Designing a nanobody against a bacterial YgjP-like metallopeptidase domain-containing protein

Target sequence: MRKSAPEWQPLEQAVTSDIFRAEVEAWARRLGVNPREIHIRPMKRKWASCSSRGRLTFSTDLLHQPAEFRREVIVHELLHLKLPNHGRLFKALLKAYLKQGS

Starting nanobody sequence: ELQLVESGGGLVQAGGSLTVSCAASGFTFDLSIMGWSRQAPGKERELVAAIFLSGSTYYADTVKGRFTISRDNAKNTLYLQMNSLKPEDTAMYYCAKLPLDSLEKTVYWGQGTQVTVSG

Predicted complex (target, then binder):
Amino acid sequence: MRKSAPEWQPLEQAVTSDIFRAEVEAWARRLGVNPREIHIRPMKRKWASCSSRGRLTFSTDLLHQPAEFRREVIVHELLHLKLPNHGRLFKALLKAYLKQGS
Amino acid sequence: ELQLVESGGGLVQAGGSLTVSCAASGFTFDLSIMGWSRQAPGKERELVAAIFLSGSTYYADTVKGRFTISRDNAKNTLYLQMNSLKPEDTAMYYCAKLPLDSLEKTVYWGQGTQVTVSG
């Protein structure tokens, strides 16, 4: 049986959930948003999700991913607290914030 | 409907250069992390290069300094410029997509384009 092919190489050293939560909170301050809840739990098909009520859920697999990938997922999900759709404004703001934070 | 079509592979002499391209459709290209993987005969597929939304890039140590990944979001096209090619670079090269628009974990790739380095 053929397995899923090339993924990002796993990091040998993971960040803790406390460090990851701090990253999310730091970005929330930069974006001027206040997530209602932040959950870190196993997710099989997605890296993250955002409920309509402002609950953010992040996959525990992110703890093993490169910092740049984590940042892009975090900024993406936090931006949904302001903009639910991937319209022109969402794309422009996402790129602007990612450029600033790099 | 999601399609990744690689092209530009071929036979090239060691020390030479080649650019491979990937035409993408059926997804939001500028909200996807894009990359190139390769698989040589008898070897596992390896991630060669990736380009993030920020413009930051990743390169495997084996190609660093010789390969350059780039993207043209207006044309939905991903490029890999390969310089100073070596026989060990001979492989099938695959365009890879990791979607950030849907945040799915699935990596999608095309059918590949063969690069053969002689000498």

In the starting model, the nanobody covers target Trp8 and Phe69, sets CDR2 against the helix carrying target Glu68 and Glu72, and runs CDR3 along the target loop from Met43 to Trp47. Residues are numbered sequentially along each chain. Every structure and every change in binding here is a computational prediction, unconfirmed by measurement. Mutations are always in the binder, and each design is compared with the parent sequence, the best one so far.

1. Is the Ser54Lys design predicted to retain less affinity than the parent sequence? Result: Yes, it retains less. In CDR2, Ser54 rests against target Leu98 and hydrogen-bonds through its backbone to target Glu72. With lysine, no reliable binding arrangement emerges, perhaps because the long side chain crowds this spot. Serine stays.

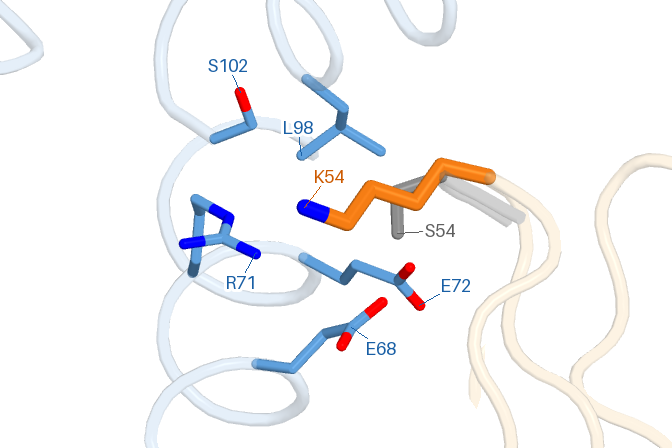
Ser54Lys near target Glu68, Glu72 and Leu98, with the old side chain gray, the new one orange and target residues blue. In every panel, a dashed line is a polar contact in that particular model; only those that persist from model to model count as bonds in the text.

2. Which label fits Leu103Pro: beneficial, detrimental or neutral? Result: Detrimental, with a large predicted loss. Leu103 in CDR3 nestles against target Ala48, Val73, His76 and Glu77, and pairs its backbone with that of target Trp47. The proline design cannot be placed with confidence. Proline has less reach, restricts the backbone and lacks an amide hydrogen, so both packing and pairing may suffer.

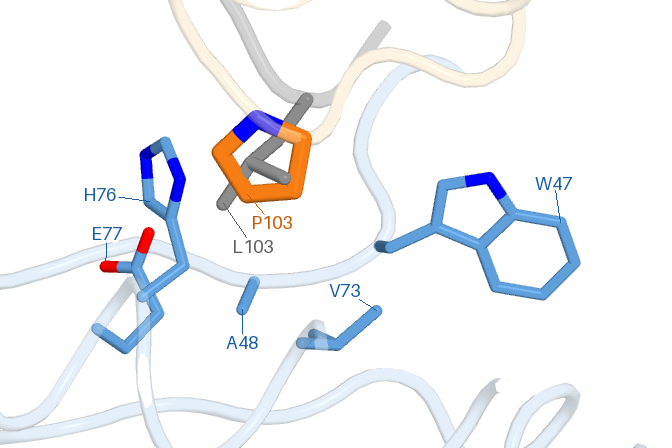
Leu103Pro among target Trp47, Ala48, Val73, His76 and Glu77.

3. If we introduce Lys105Pro and Thr106Leu, should we expect the binder to improve? Result: No, expect a steep decline. Lys105 in CDR3 forms a salt bridge with target Asp61 and hydrogen-bonds to target Ser59 and the backbones of Met43 and Arg45. Binder Thr106 has no consistent partner. The double mutant's placement is uncertain. Losing the lysine's network is the likelier cause, though the two mutations are not separated.

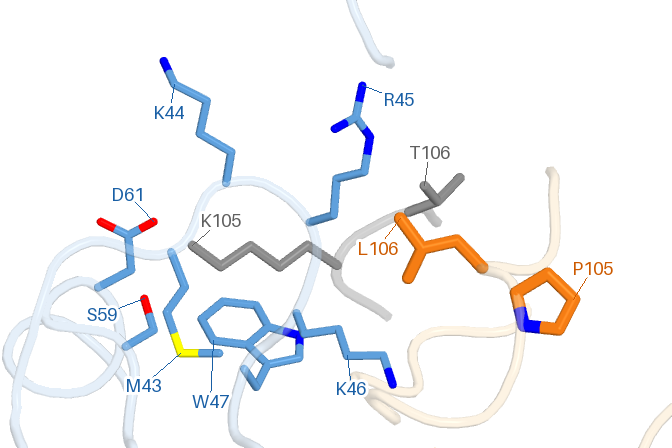
Lys105Pro and Thr106Leu laid onto the parent's pose, with target Met43 through Trp47, Ser59 and Asp61.

4. Is Asp101Ser with Glu104Gln predicted to strengthen or weaken binding? Result: Neither; predicted binding stays about the same. Ser101 keeps the backbone hydrogen bond to target His86, and Gln104, like the glutamate, only grazes target Arg45, Lys46 and Trp47. These two CDR3 charges seem dispensable in this setting. The parent sequence stands.

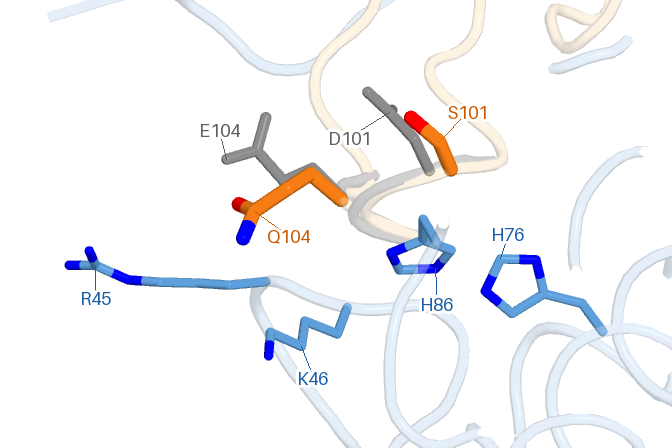
Asp101Ser and Glu104Gln with target Arg45, Lys46, His76 and His86.

5. Would you classify Thr106Tyr as affinity-enhancing, affinity-reducing or neutral? Result: Neutral, by prediction. Where threonine has no lasting contact, tyrosine lies along target Lys3 through Pro6. Binder Arg45 also gains a salt bridge with target Glu7, and binder Trp109 reaches target Arg2. The extra contacts bring no evident benefit, possibly because this end of the target is flexible. Threonine is retained.

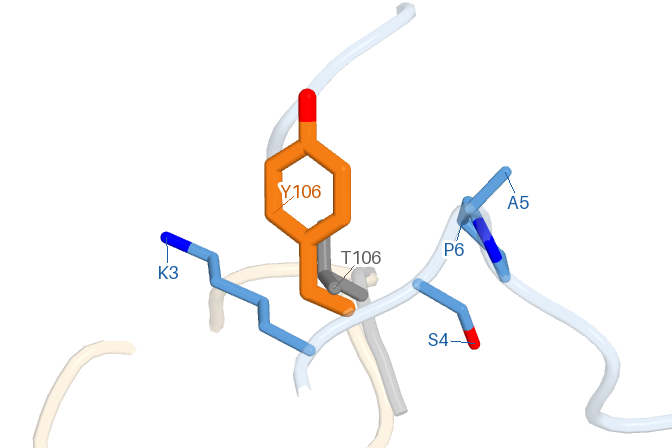
Thr106Tyr beside target Lys3, Ser4, Ala5 and Pro6.

6. Does the Phe52Glu design retain less predicted affinity than the parent sequence? Result: Yes, far less. The Phe52 ring in CDR2 lies against target Glu68, Phe69 and Glu72. Glutamate yields no dependable model of the complex. It removes the ring and would put a negative charge beside two others, both plausible penalties.

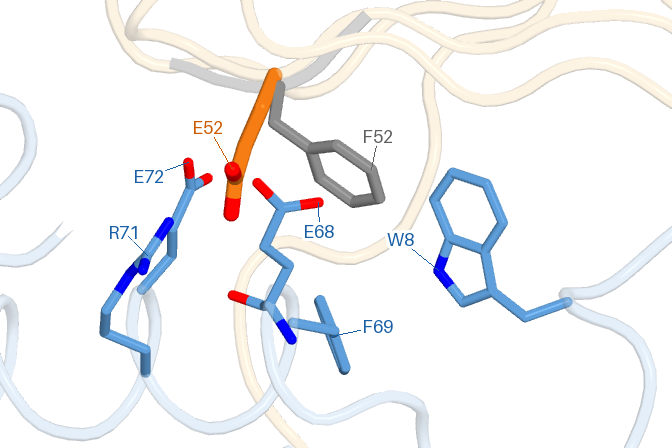
Phe52Glu laid onto the parent's pose, with target Trp8, Glu68, Phe69 and Glu72.

7. Is Leu53Met with Lys105Gly beneficial, detrimental or neutral? Result: Detrimental, and predicted to be strongly so. Leu53 in CDR2 touches target Glu72, Leu94 and Leu98. Methionine keeps that position hydrophobic, whereas glycine removes the entire side chain that reaches target Asp61. No clear binding mode remains. Suspicion falls on the missing lysine, but methionine may contribute.

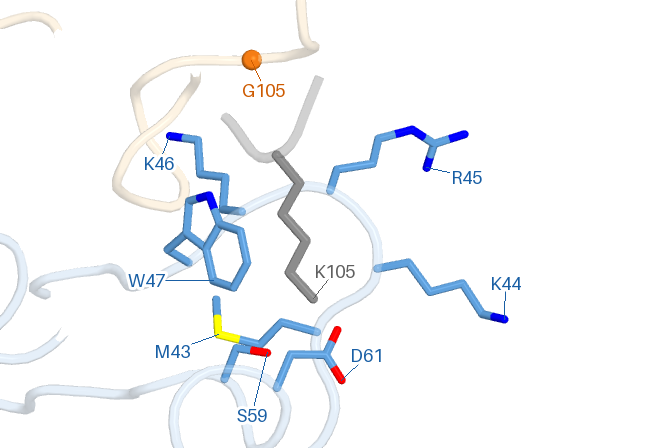
Lys105Gly laid onto the parent's pose, with target Met43, Arg45, Ser59 and Asp61.

8. If we introduce Phe52Asn, should we expect improvement? Result: No, expect a large decline. Asparagine is small and polar, a poor substitute for a ring against target Phe69, and the model cannot settle on a placement. Since asparagine is uncharged, repulsion alone seems insufficient to explain this position's sensitivity.

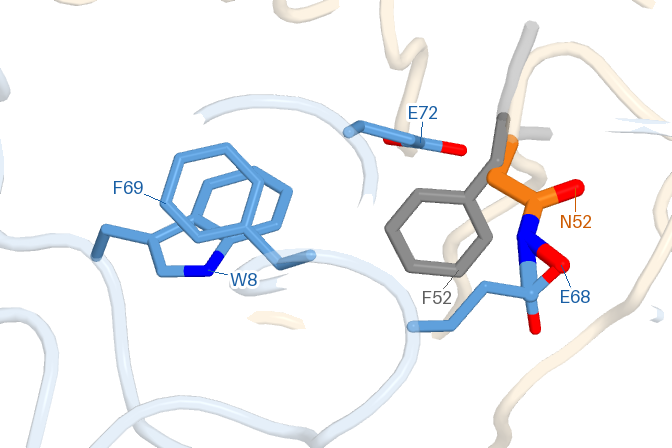
Phe52Asn with target Trp8, Glu68, Phe69 and Glu72.

9. Is Leu53Tyr with Lys105Trp predicted to strengthen or weaken binding? Result: Predicted to weaken it greatly. Tyrosine would add bulk near target Leu94 and Leu98, and tryptophan cannot reproduce lysine's salt bridge to target Asp61. The complex is too uncertain to show new contacts, and either mutation, or both, could be responsible.

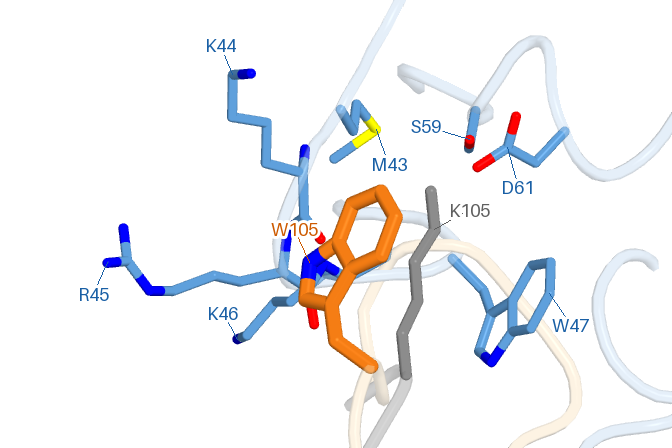
Lys105Trp laid onto the parent's pose, with target Arg45, Trp47, Ser59 and Asp61.

10. Is Phe52Gly affinity-enhancing, affinity-reducing or neutral? Result: Affinity-reducing, by a wide predicted margin. Glycine offers no side chain to target Glu68, Phe69 or Glu72, and no trustworthy arrangement is found. Simply emptying this position appears costly, and added flexibility in CDR2 may compound the loss.

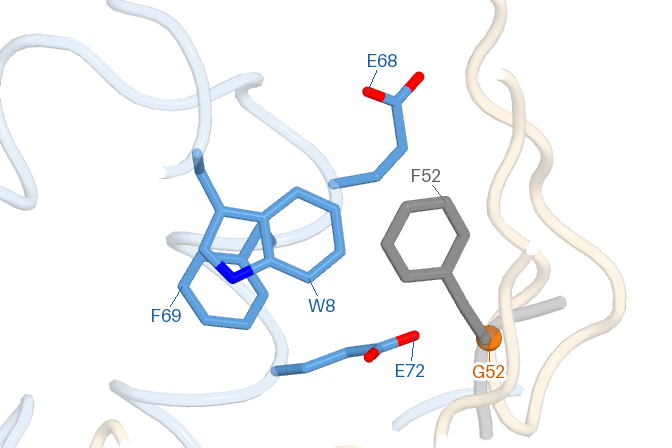
Phe52Gly with target Trp8, Glu68, Phe69 and Glu72.

11. Is the Phe52Lys design expected to retain less affinity than the parent sequence? Result: Yes, much less. Lysine could in principle pair with target Glu68 or Glu72, yet the binder finds no well-defined position. Complementary charge apparently cannot replace the broad, nonpolar face of the ring.

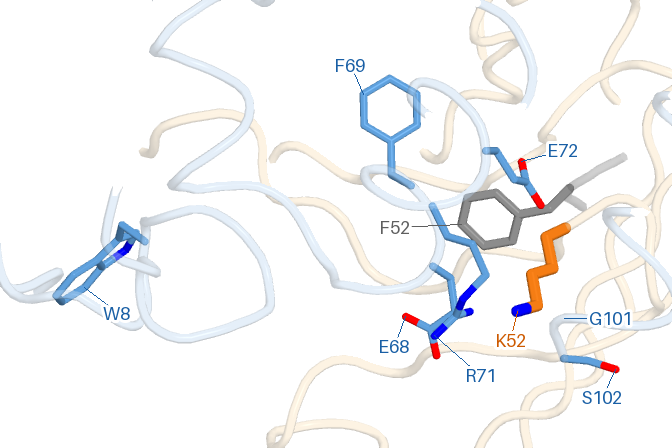
Phe52Lys with target Trp8, Glu68, Phe69, Arg71 and Glu72.

12. Which label fits Leu100Glu: beneficial, detrimental or neutral? Result: Beneficial, by prediction. Leu100 in CDR3 leans on target Glu72 and makes a backbone hydrogen bond to target His76, while glutamate holds no steady contact. Elsewhere, binder Asp101 gains packing against target His86 and a salt bridge with target Lys91, and binder Ile33 reaches target Glu72. The benefit may therefore be indirect, through a resettled loop. This design becomes the parent sequence.

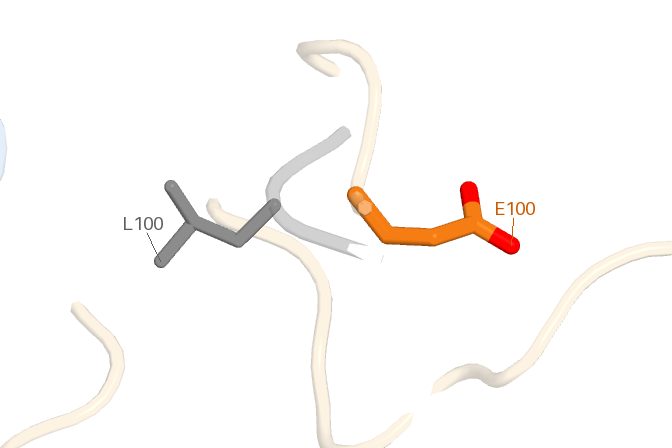
Leu100Glu with the old binder laid onto the new pose, and no target residue close enough to draw.

13. If we introduce Tyr58Trp and Glu100Leu, should we expect the binder to improve? Result: Yes, improvement is expected. Trp58 in CDR2 covers target Leu11 and Pro66, as tyrosine does, and Leu100 recovers its earlier contacts. Binder Leu47 gains target Leu11 and a backbone hydrogen bond to target Gln9. Binder Phe52 trades target Glu72 for Pro66, while binder Ile33 and Leu53 lose target Glu72 and Leu94, respectively. Only Trp58 now differs from the start, so it accounts for the gain over that sequence, plausibly because its larger ring covers the nonpolar patch better. This is the new parent sequence.

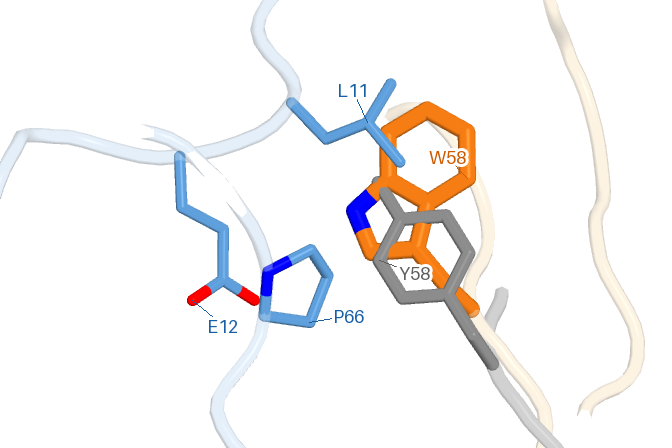
Tyr58Trp with target Leu11, Glu12 and Pro66.

14. Is Phe52Arg with Val107Met predicted to strengthen or weaken binding? Result: Predicted to weaken it sharply. Arg52 forms salt bridges with target Glu68 and Glu72 and a hydrogen bond to Gln9, but gives up target Pro66 and Phe69. In CDR3, Val107 sits against target Glu7 and Trp8, whereas methionine merely brushes target Arg2 through Ser4. The binder shifts, and its Leu47 loses target Gln9 and Leu11. Lost packing seems to outweigh the new charge pairs, though neither mutation is tested alone.

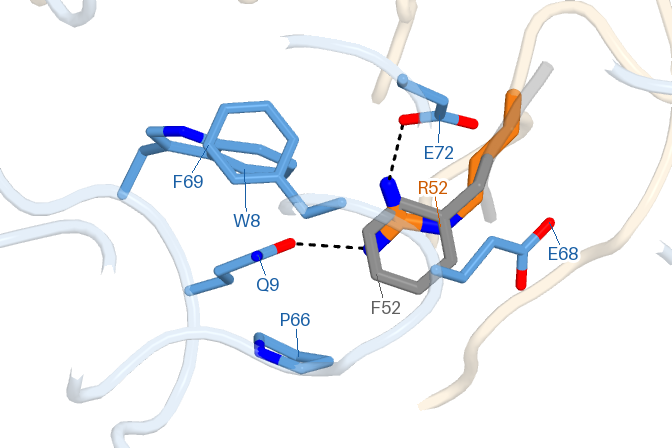
Phe52Arg with target Gln9, Pro66, Glu68, Phe69 and Glu72.

15. Would you classify Leu53Val as affinity-enhancing, affinity-reducing or neutral? Result: Affinity-enhancing, as modelled. Valine keeps the backbone hydrogen bond to target Glu72 and the contact with target Leu98, and now also presses against Glu72. Binder Ser54 gains a hydrogen bond to that glutamate, and binder Asp30 meets target Lys95. The shorter side chain may let CDR2 sit more snugly. This design becomes the parent sequence.

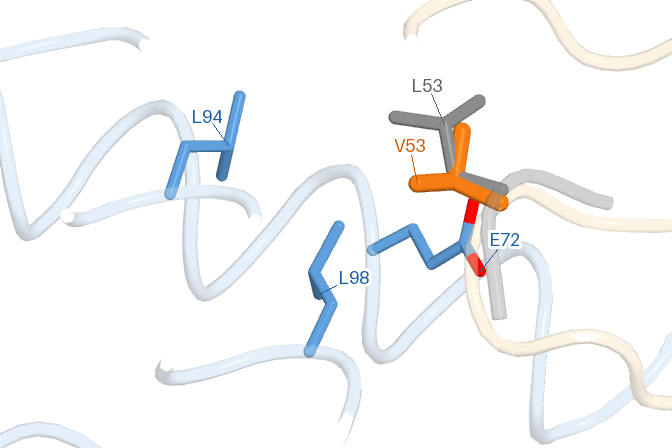
Leu53Val with target Glu72, Leu94 and Leu98.

16. Does Ser54His with Asp101Thr retain less predicted affinity than the parent sequence? Result: Yes, far less. Ser54 hydrogen-bonds to target Glu68 and Glu72, and histidine abandons both for target Leu98 and Lys99. Thr101 preserves the backbone hydrogen bonds to target His76 and His86. The contacts point toward position 54 as the cause, without proving it. Neither mutation is kept.

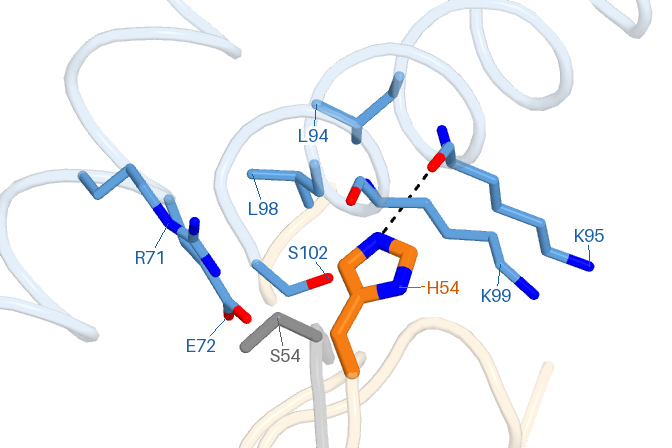
Ser54His with target Glu72, Leu94, Leu98 and Lys99.

The best design comes from design 15 and carries Leu53Val and Tyr58Trp. It is predicted to bind far better than the start, with a confidently modelled interface.

Final nanobody sequence: ELQLVESGGGLVQAGGSLTVSCAASGFTFDLSIMGWSRQAPGKERELVAAIFVSGSTWYADTVKGRFTISRDNAKNTLYLQMNSLKPEDTAMYYCAKLPLDSLEKTVYWGQGTQVTVSG

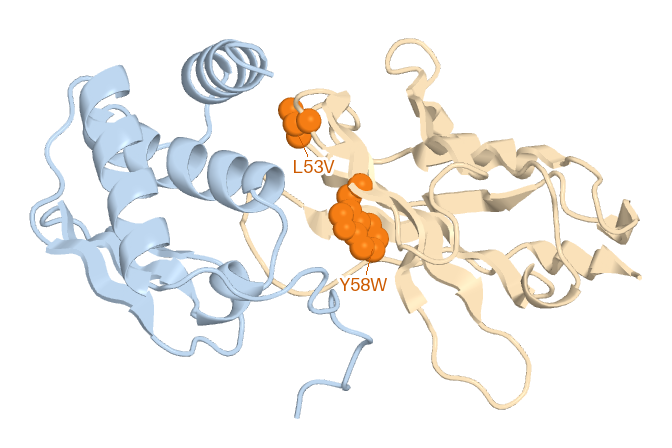
The final complex, target pale blue and binder pale orange, with the Leu53Val and Tyr58Trp side chains as orange spheres.

What, then, does this target want from a binder? In CDR2, the predictions favor phenylalanine at 52 against target Phe69, compact hydrophobic valine at 53, small hydrogen-bonding serine at 54 beside target Glu68 and Glu72, and broad tryptophan at 58 over target Leu11 and Pro66. In CDR3, they favor leucine at 103 against target Val73 and His76, and lysine at 105 facing target Asp61, although the evidence for lysine comes from double mutants. Binder positions 100, 101, 104 and 106 appear more tolerant.

The predictions argue against trading the ring at 52 for a charged, small polar or absent side chain, adding bulk at 54, or placing proline where CDR3 pairs with the target's backbone. They favor refining the existing fit, since extra contacts and salt bridges alone do not assure a gain.